# Designing an antibody against Brassica SP11-910

The target was the SP11-910 protein from Brassica: MKSPIYTLLWVILIIVSHFQVEANTMKRCNQTFKGDCQNNGNQLCKDSYWNVLKKRAYNCTCERFDGKQRVCKCNLREC

The starting antibody Fv, numbered sequentially along each chain: VH: QVQLQESGPGLVEPSGTLSLTCAVSGGSISKKYIWTWVRQTPGTGLEWIGEITSSGSTDYNPSLKSRVTISVDKSKNQFSLKLSSVIAADTAAYYCARDSGPNGDFDYWGQGTLVTVSS VL: DIQMTQSPSSLSASVGDRVSITCRASQNIDSDVNWYQQKPGKAPKLLINAASTLQSGVPSRVSGSGSGTDFTLTISSLQSEDFATYYCQQADDLPLTFGQGTKVEIK

A model of the two together, with the target as the first chain:
């Protein structure tokens, strides 16, 4: 009753799992910076991460918090 | 004025290791920039290999990740590329470049070095 | 991976012509596109970052536009030094990827 198909399916699942784990993973990070989002929030967030934290951020969205601060939600390797 | 210069063997045997160094002059590799390797072939065009920060954090192209190591030597103001288990498809012009930061643009490039994989 | 598709692959033009090269991203990348010029035997040279910001020393006849998925590099009056291959490059996500290039040739 031990099917080589069952063993092959387990090997495929392990390979698929390792493949997914080995993919480059970014974390979605939230960070608050001074200033609002204006009309170029992605660029402002990337600039803020670089100038303030010396980190390269990717695929940012910008949300105004209180008109004086912005919340940048970006992809980074580590927050 | 920052300048980058690649060096290393121009010929590598199949299954061997490609090893290149990029010397940085006119600026410090310890500055908060991203130091990058890019290669070019007529068939595949320009391909980002990977990058390293001055603190040693790396990111690699997933297509090469199992074979690539990028490292930085602050005392020599250099960063390097090692590509293991090379095959004919790894024959290319190899460039080092500086990523200026927030926009992911390569504002300084070395002149490039041709590396040929042949027996 | 984000695919960058340039068009055309090549074009022939005369000095004084207006030339436009397009680059399409496989997903929305906001304005995270950079443009390079490359001449034979030389490294690429950065012309434009962030879709439209002209680099120091690049003549004003060169411009970039677009956002989202469609981007354009324009040379308003082609000069002899503009015959080269042009590449777009996305910087929205890793791995960073380049278009296949557009060769601008003398007619």
């Amino acid at each position: 009753m031990k099917s080589p198909i069952y063993t092959l399916l387990w090997v495929i699942l392990i390979i698929v799992s390792h493949f997914q784990v080995e993919a480059n993973t970014m974390k979605r990070c939230n960070q608050t910076f001074k200033g609002d989002c204006q009309n170029n929030g992605n660029q402002l967030c990337k600039d803020s991460y670089w100038n303030v934290l010396k980190k390269r951020a990717y695929n940012c969205t910008c949300e105004r918090f209180d008109g004086k601060q912005r919340v940048c939600k970006c992809n980074l390797r580590e927050c | 004025q920052v300048q980058l210069q690649e060096s290393g063997p121009g010929l590598v045997e199949p299954s061997g290791t490609l090893s290149l160094t990029c010397a940085v002059s006119g600026g410090s590799i310890s500055k908060k920039y991203i130091w990058t390797w890019v290669r070019q072939t007529p068939g595949t065009g320009l391909e980002w290999i990977g990058e390293i920060t001055s603190s040693g954090s790396t990111d690699y192209n997933p297509s090469l990740k199992s074979r690539v190591t990028i490292s930085v030597d602050k005392s020599k103001n250099q960063f390097s590329l090692k590509l293991s288990s090379v095959i004919a498809a790894d024959t290319a012009a190899y460039y080092c470049a500086r990523d200026s930061g927030p926009n992911g643009d390569f504002d300084y490039w070395g002149q490039g070095t041709l590396v040929t994989v042949s027996s | 991976d984000i695919q960058m598709t340039q068009s055309p692959s090549s074009l022939s033009a005369s000095v004084g012509d207006r030339v436009s090269i397009t680059c399409r991203a496989s997903q929305n990348i906001d304005s995270d596109v950079n443009w390079y010029q490359q001449k034979p035997g030389k490294a690429p040279k950065l012309l434009i970052n962030a879709a439209s910001t002209l680099q120091s020393g690049v003549p004003s006849r060169v411009s970039g536009s677009g956002s989202g998925t469609d981007f354009t590099l324009t040379i308003s009056s082609l000069q002899s030094e503009d015959f080269a291959t042009y590449y777009c490059q996305q910087a929205d996500d890793l791995p960073l990827t380049f278009g296949q290039g557009t060769k601008v040739e003398i007619k």

All structures and binding outcomes here were computed, not measured.

## The CDR loops around R77, R56 and K46

The first mutant was H:D59Q/L:A50L (H: and L: mark the antibody's heavy and light chains; unprefixed residues are the target's). H:D59, in CDR-H2, had formed a salt bridge with R77, while L:A50 grazed Q43. Per the model, binding stayed about level, so the starting design remained the template, the best design so far. Glutamine kept only the packing on R77, but leucine settled against Q43 and L:D92 gained a salt bridge to K46, perhaps offsetting the loss.

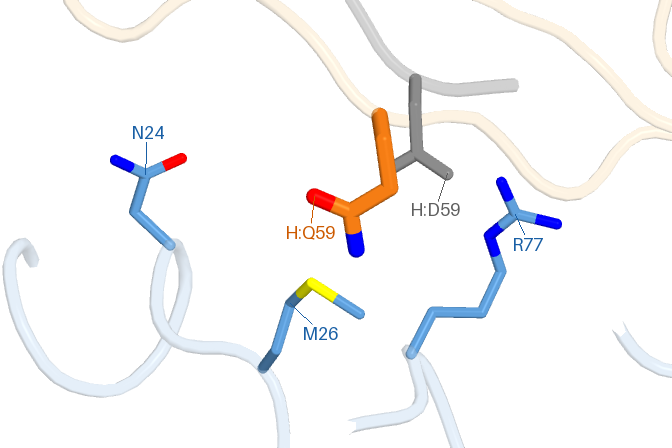
H:D59Q near N24, M26 and R77, with the old side chain gray, the new one orange and target residues blue. Only one of the repeated predictions is pictured each time, with dashes for its possible hydrogen bonds; the text follows the consensus of the predictions, so the two can differ.

H:S100T/H:G101S changed CDR-H3, where H:S100 had brushed W50 and H:G101 made a backbone hydrogen bond to R56. The predicted verdict was reduced binding. The model could not place this antibody reliably, leaving no contacts to explain why.

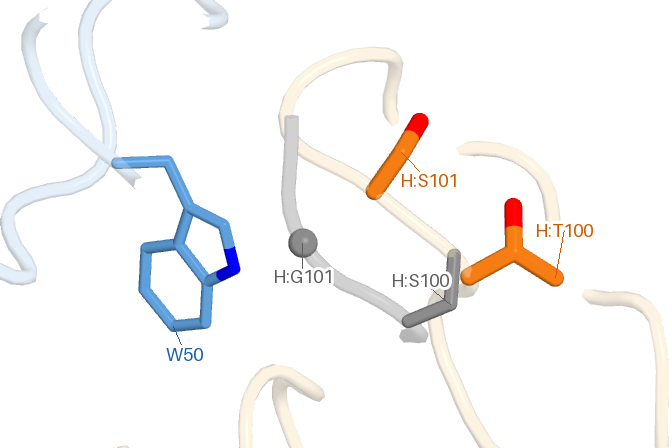
H:S100T/H:G101S near W50.

H:D59N/L:D32Y replaced two aspartates, one paired with R77, the other bonded to N42 and K46. Predicted affinity improved, and this became the template. The tyrosine lay against Q43 and K46, L:D92 gained hydrogen bonds to N42 and K46, and H:N59 made only glancing contacts. Ring packing may have outweighed the lost salt bridges, though neither swap was tested alone.

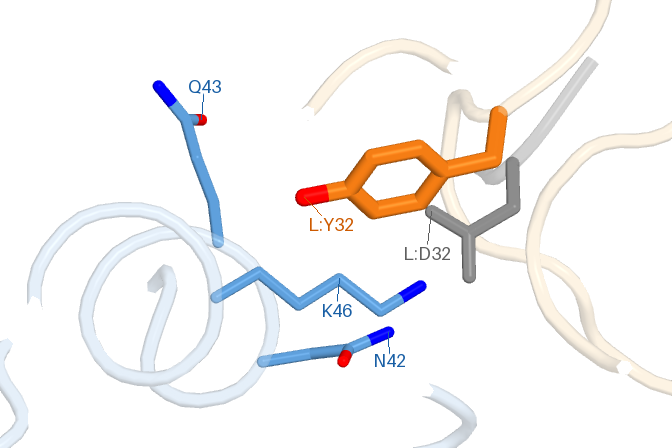
L:D32Y beside N42, Q43 and K46.

Next came H:I34F/L:D92N. H:I34, in CDR-H1, had rested on W50 and R56; L:D92, in CDR-L3, bonded to N42, K46 and the backbone of N59. The pair fell far below the template in predicted binding. Both new residues kept their partners, but the K46 salt bridge and the hydrogen bond from L:D93 to N75 disappeared, possibly costly in this setting.

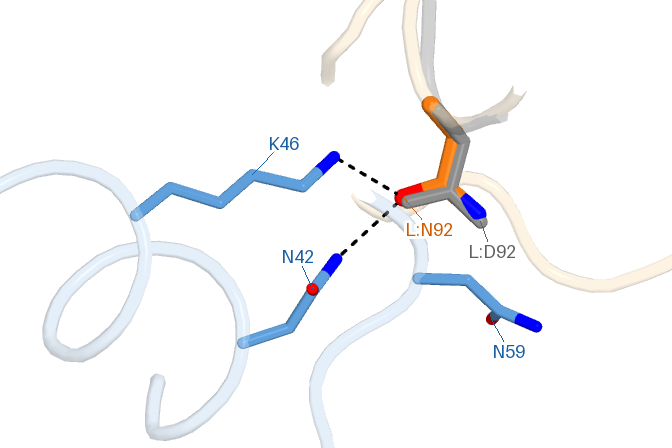
L:D92N among N42, K46 and N59.

## The heavy-chain fringe

In H:Y33W/H:Y60M, the first tyrosine had no steady contact and the second only skimmed N24. Modelled binding moved neither up nor down appreciably. Neither replacement engaged the target consistently, which probably explained the tolerance.

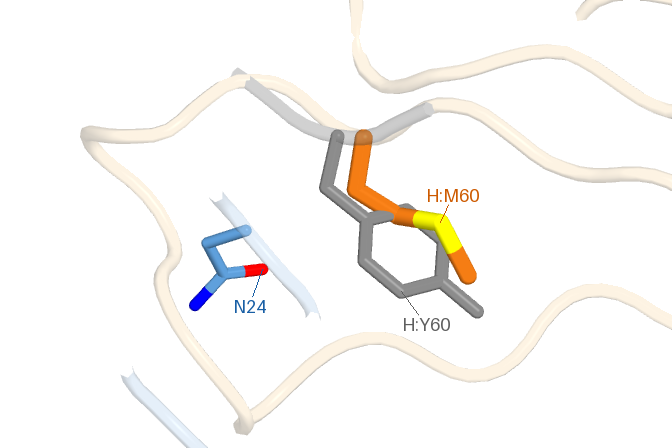
H:Y60M near N24.

## CDR-L3 and the W50–R56 patch

H:K32N/L:D92H removed a lysine that leaned on W50 near the like-charged K54, plus the aspartate paired with K46. The computed verdict was weaker binding. Asparagine touched W50 and K54, while histidine engaged only N59. Easing the repulsion apparently did not repay the lost bonds to N42 and K46.

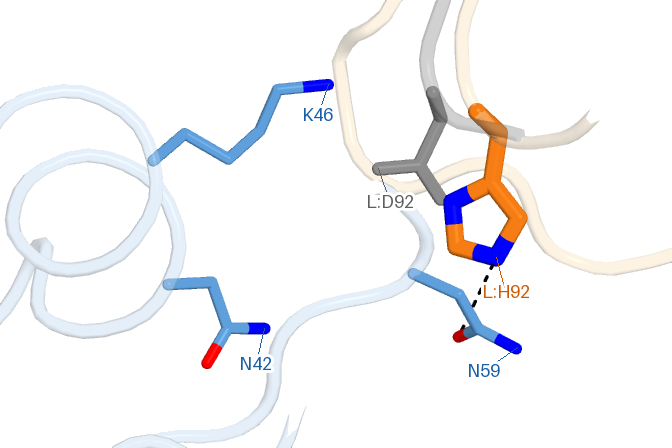
L:D92H with N42, K46 and N59.

L:D92E/L:L96V lengthened that same aspartate and shortened a leucine at the edge of R56. Predicted affinity declined. Glutamate preserved the salt bridge but lost the backbone-to-backbone bond with N59, L:D93 let go of N59 and N75, and valine made no steady contact. Charge alone seemed insufficient without the right loop geometry.

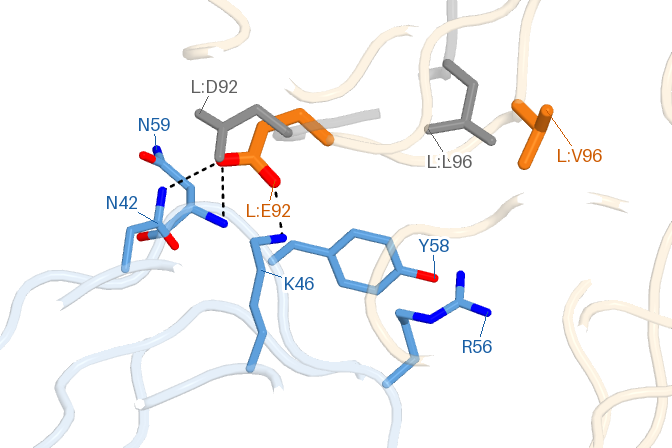
L:D92E/L:L96V with N42, K46, R56, Y58 and N59.

H:I34L/H:G101H altered the isoleucine on W50 and R56 and the glycine bonded to R56. It underperformed the template in the model. Histidine reached both residues, but H:L34 and H:P102 lost W50, suggesting a poorer fit around the tryptophan.

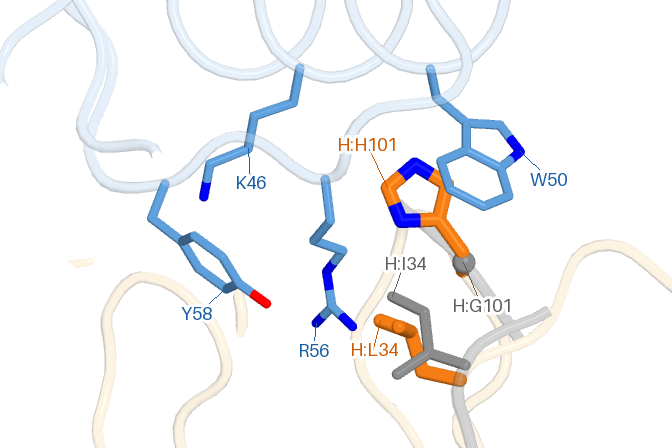
H:I34L/H:G101H with K46, W50, R56 and Y58.

## The two flanks, R77 and N42–K46

H:T58A/L:Y32D removed a hydroxyl bonded to R77 and the ring lying on Q43 and K46. Per the model, binding moved downward. Alanine kept just the backbone bond to R77, and the restored aspartate regained N42 and K46. Either the missing hydroxyl or the missing ring could have been responsible.

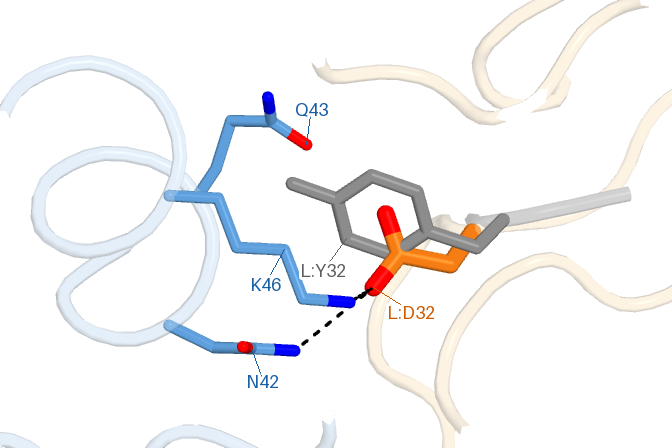
L:Y32D beside N42, Q43 and K46.

H:S57W/L:D92S enlarged a serine that had brushed R77 and shrank the aspartate linking N42, K46 and N59. The predicted verdict was sharply reduced binding. Tryptophan covered R77 and E78, but serine retained only a backbone bond to K46, and L:D93 lost N75. The added bulk probably could not replace that polar network.

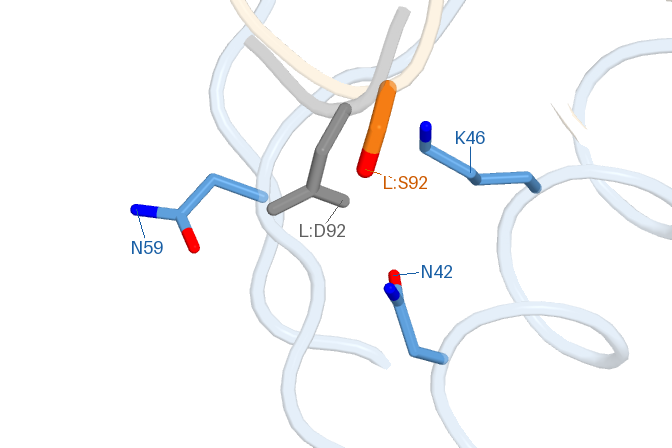
L:D92S with N42, K46 and N59.

L:Y32T/L:A91D exchanged the tyrosine on Q43 and K46 and an alanine just within reach of K46 and R56. Computed affinity held roughly steady, and the template stayed. Threonine met N42 and K46, while the aspartate formed a salt bridge with R56, which may have compensated for the ring.

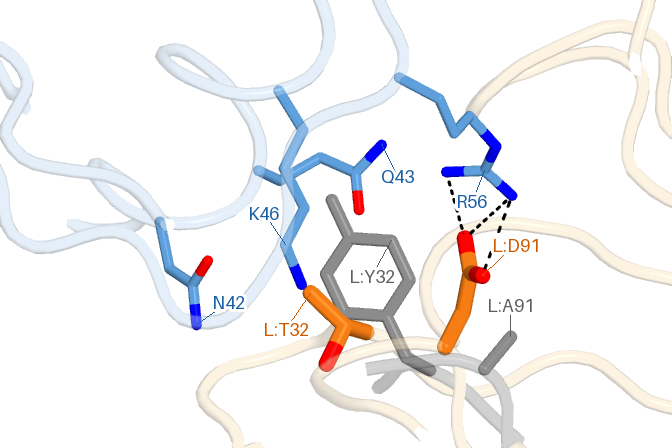
L:Y32T/L:A91D with N42, Q43, K46 and R56.

## CDR-H3 and its neighbors

H:G104P/L:D92N replaced a glycine that grazed R56 and again neutralized the aspartate paired with K46. It outperformed the template in predicted binding and took its place. Proline pressed against R56, L:N92 concentrated on N59, and both H:N103 and L:Y32 gained hydrogen bonds to Q43. Proline may have stiffened the loop helpfully, making the K46 salt bridge dispensable here.

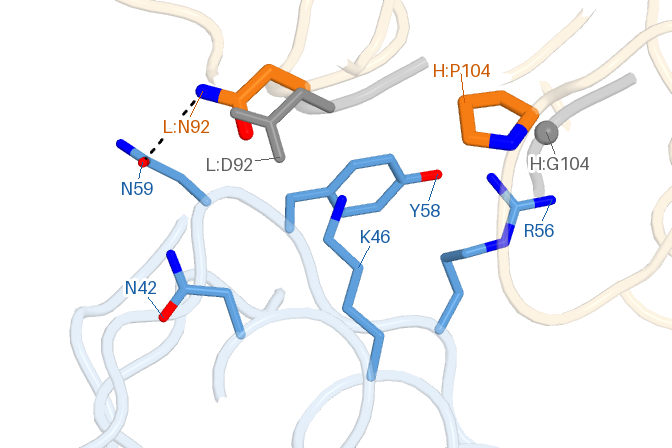
H:G104P/L:D92N with N42, K46, R56, Y58 and N59.

In H:N103Y/H:D107A, the asparagine had bonded to Q43 and the aspartate had no steady target contact. Modelled binding dropped. Tyrosine gave up Q43 and merely skimmed R56, a plausible cause, though H:D107A might also have altered the loop's base.

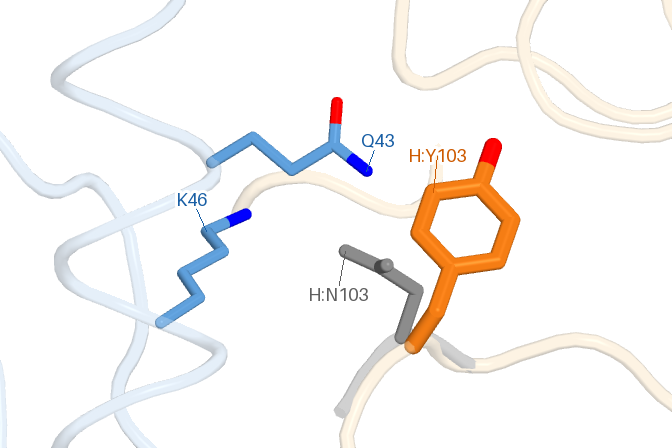
H:N103Y near Q43 and K46.

H:I34F/H:G101N revisited the isoleucine on W50 and R56 and the glycine whose backbone held R56. The predicted verdict was improved binding, making this the template. Phenylalanine covered both residues, asparagine touched W50 and hydrogen-bonded to R56, and H:S100 added a backbone bond to R56. H:I34F and L:D92N, so unfavorable together earlier, now coexisted, suggesting that their value depended on CDR-H3.

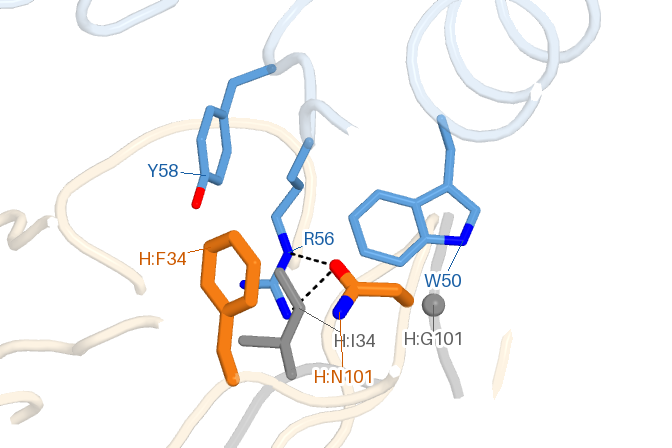
H:I34F/H:G101N with W50, R56 and Y58.

## Around M26, Q43 and N59

H:N59Y/L:Y32N changed an asparagine loosely touching M26, Y58 and R77, and the tyrosine holding Q43 and K46. Predicted affinity declined steeply. H:Y59 reached N24 and M26, but L:N32 made only faint contacts, H:F34 left W50, and CDR-L3 loosened on the target's N59. The antibody seemed to have shifted off its central contacts.

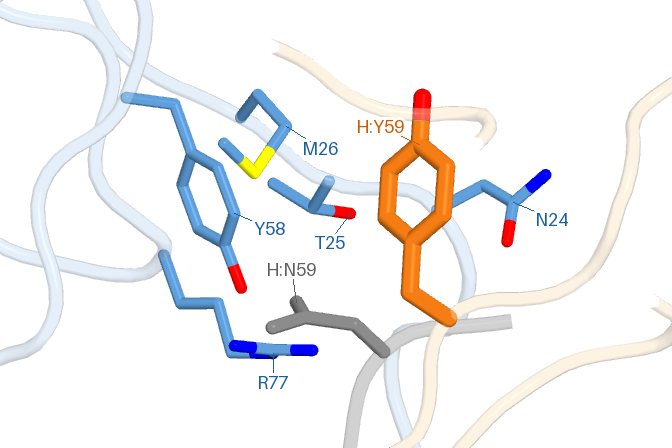
H:N59Y with N24, M26, Y58 and R77.

H:P104Y/L:Y32V replaced the proline against R56 and the tyrosine on Q43 and K46. In the model it trailed the template by a wide margin. No dependable structure emerged, so disruption of those two contacts remained only a guess.

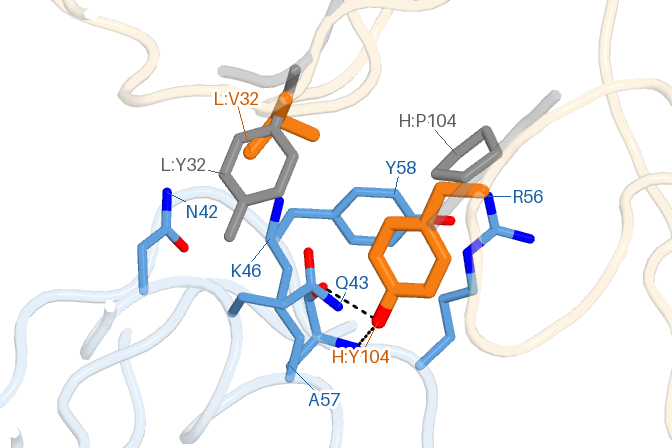
H:P104Y/L:Y32V with N42, Q43, K46, R56 and Y58.

H:N59W/H:S100D changed the loosely placed asparagine and the serine whose backbone bonded to R56. Modelled binding moved far downward. Tryptophan rested on M26 and R77, but the aspartate lost the R56 bond without forming a salt bridge, and L:N92 no longer packed against N59. As with H:N59Y, a large ring may have displaced the antibody.

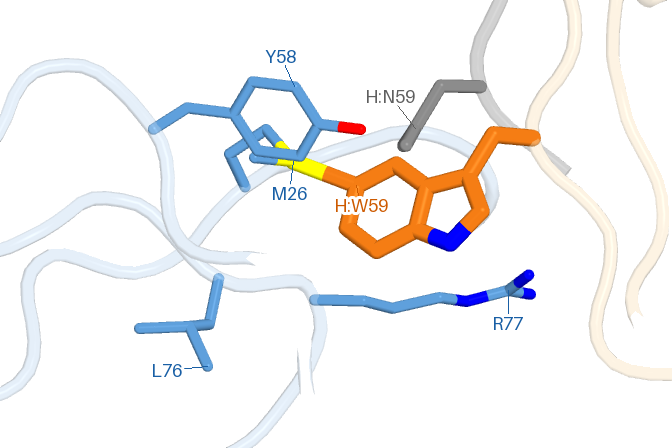
H:N59W with M26, Y58, L76 and R77.

H:K32R/L:N92R put arginines in place of a lysine grazing W50 and the asparagine bonded to N59. The computed verdict was greatly reduced binding. The complex was too uncertain to interpret, though long cations near K54 and K46 could have been repelled.

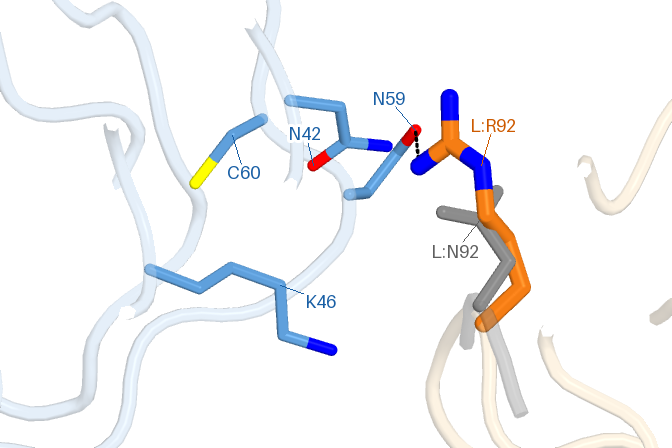
L:N92R with N42, K46, N59 and C60.

## What the target wants

The best design carried H:I34F/H:D59N/H:G101N/H:G104P/L:D32Y/L:D92N and, with a confidently modelled interface, was predicted to bind far better than the start.

Its sequence: VH: QVQLQESGPGLVEPSGTLSLTCAVSGGSISKKYFWTWVRQTPGTGLEWIGEITSSGSTNYNPSLKSRVTISVDKSKNQFSLKLSSVIAADTAAYYCARDSNPNPDFDYWGQGTLVTVSS VL: DIQMTQSPSSLSASVGDRVSITCRASQNIDSYVNWYQQKPGKAPKLLINAASTLQSGVPSRVSGSGSGTDFTLTISSLQSEDFATYYCQQANDLPLTFGQGTKVEIK

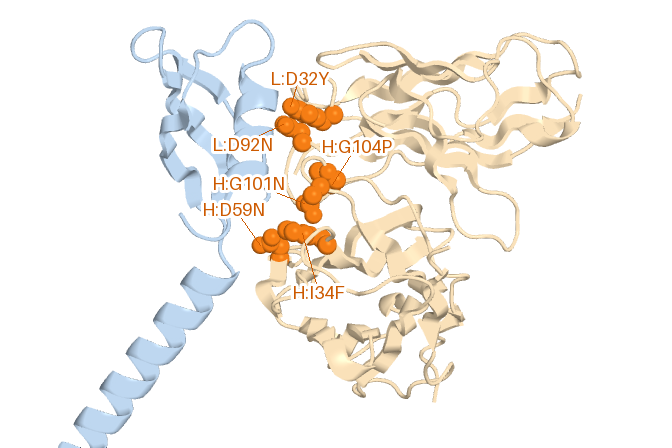
The final complex, with the target pale blue, the antibody pale orange and changed side chains as orange spheres.

The predictions favored enclosing R56 and neighboring W50: acids at H:E51 and H:D99 for the arginine's charge, hydrogen bonds from H:N101 and the H:S100 backbone, and ring packing from H:F34, H:P102 and H:P104. Along the N42–K46 helix, they favored L:Y32 for both packing and hydrogen bonding, supported by the small polar L:D30 and H:N103. CDR-L3 fared best with the short L:N92 and L:D93 holding N59 and hydrophobic L:L94 on M26 and Y58, while the small H:S57 and H:T58 bonded to R77.

They disfavored mutants with large aromatics at H:57, H:59, H:103 or H:104, or with glutamate, histidine, serine or arginine at L:92, and they did not consistently reward extra salt bridges. Every swap came with a partner, so these preferences applied to combinations and could reverse when neighboring loops changed.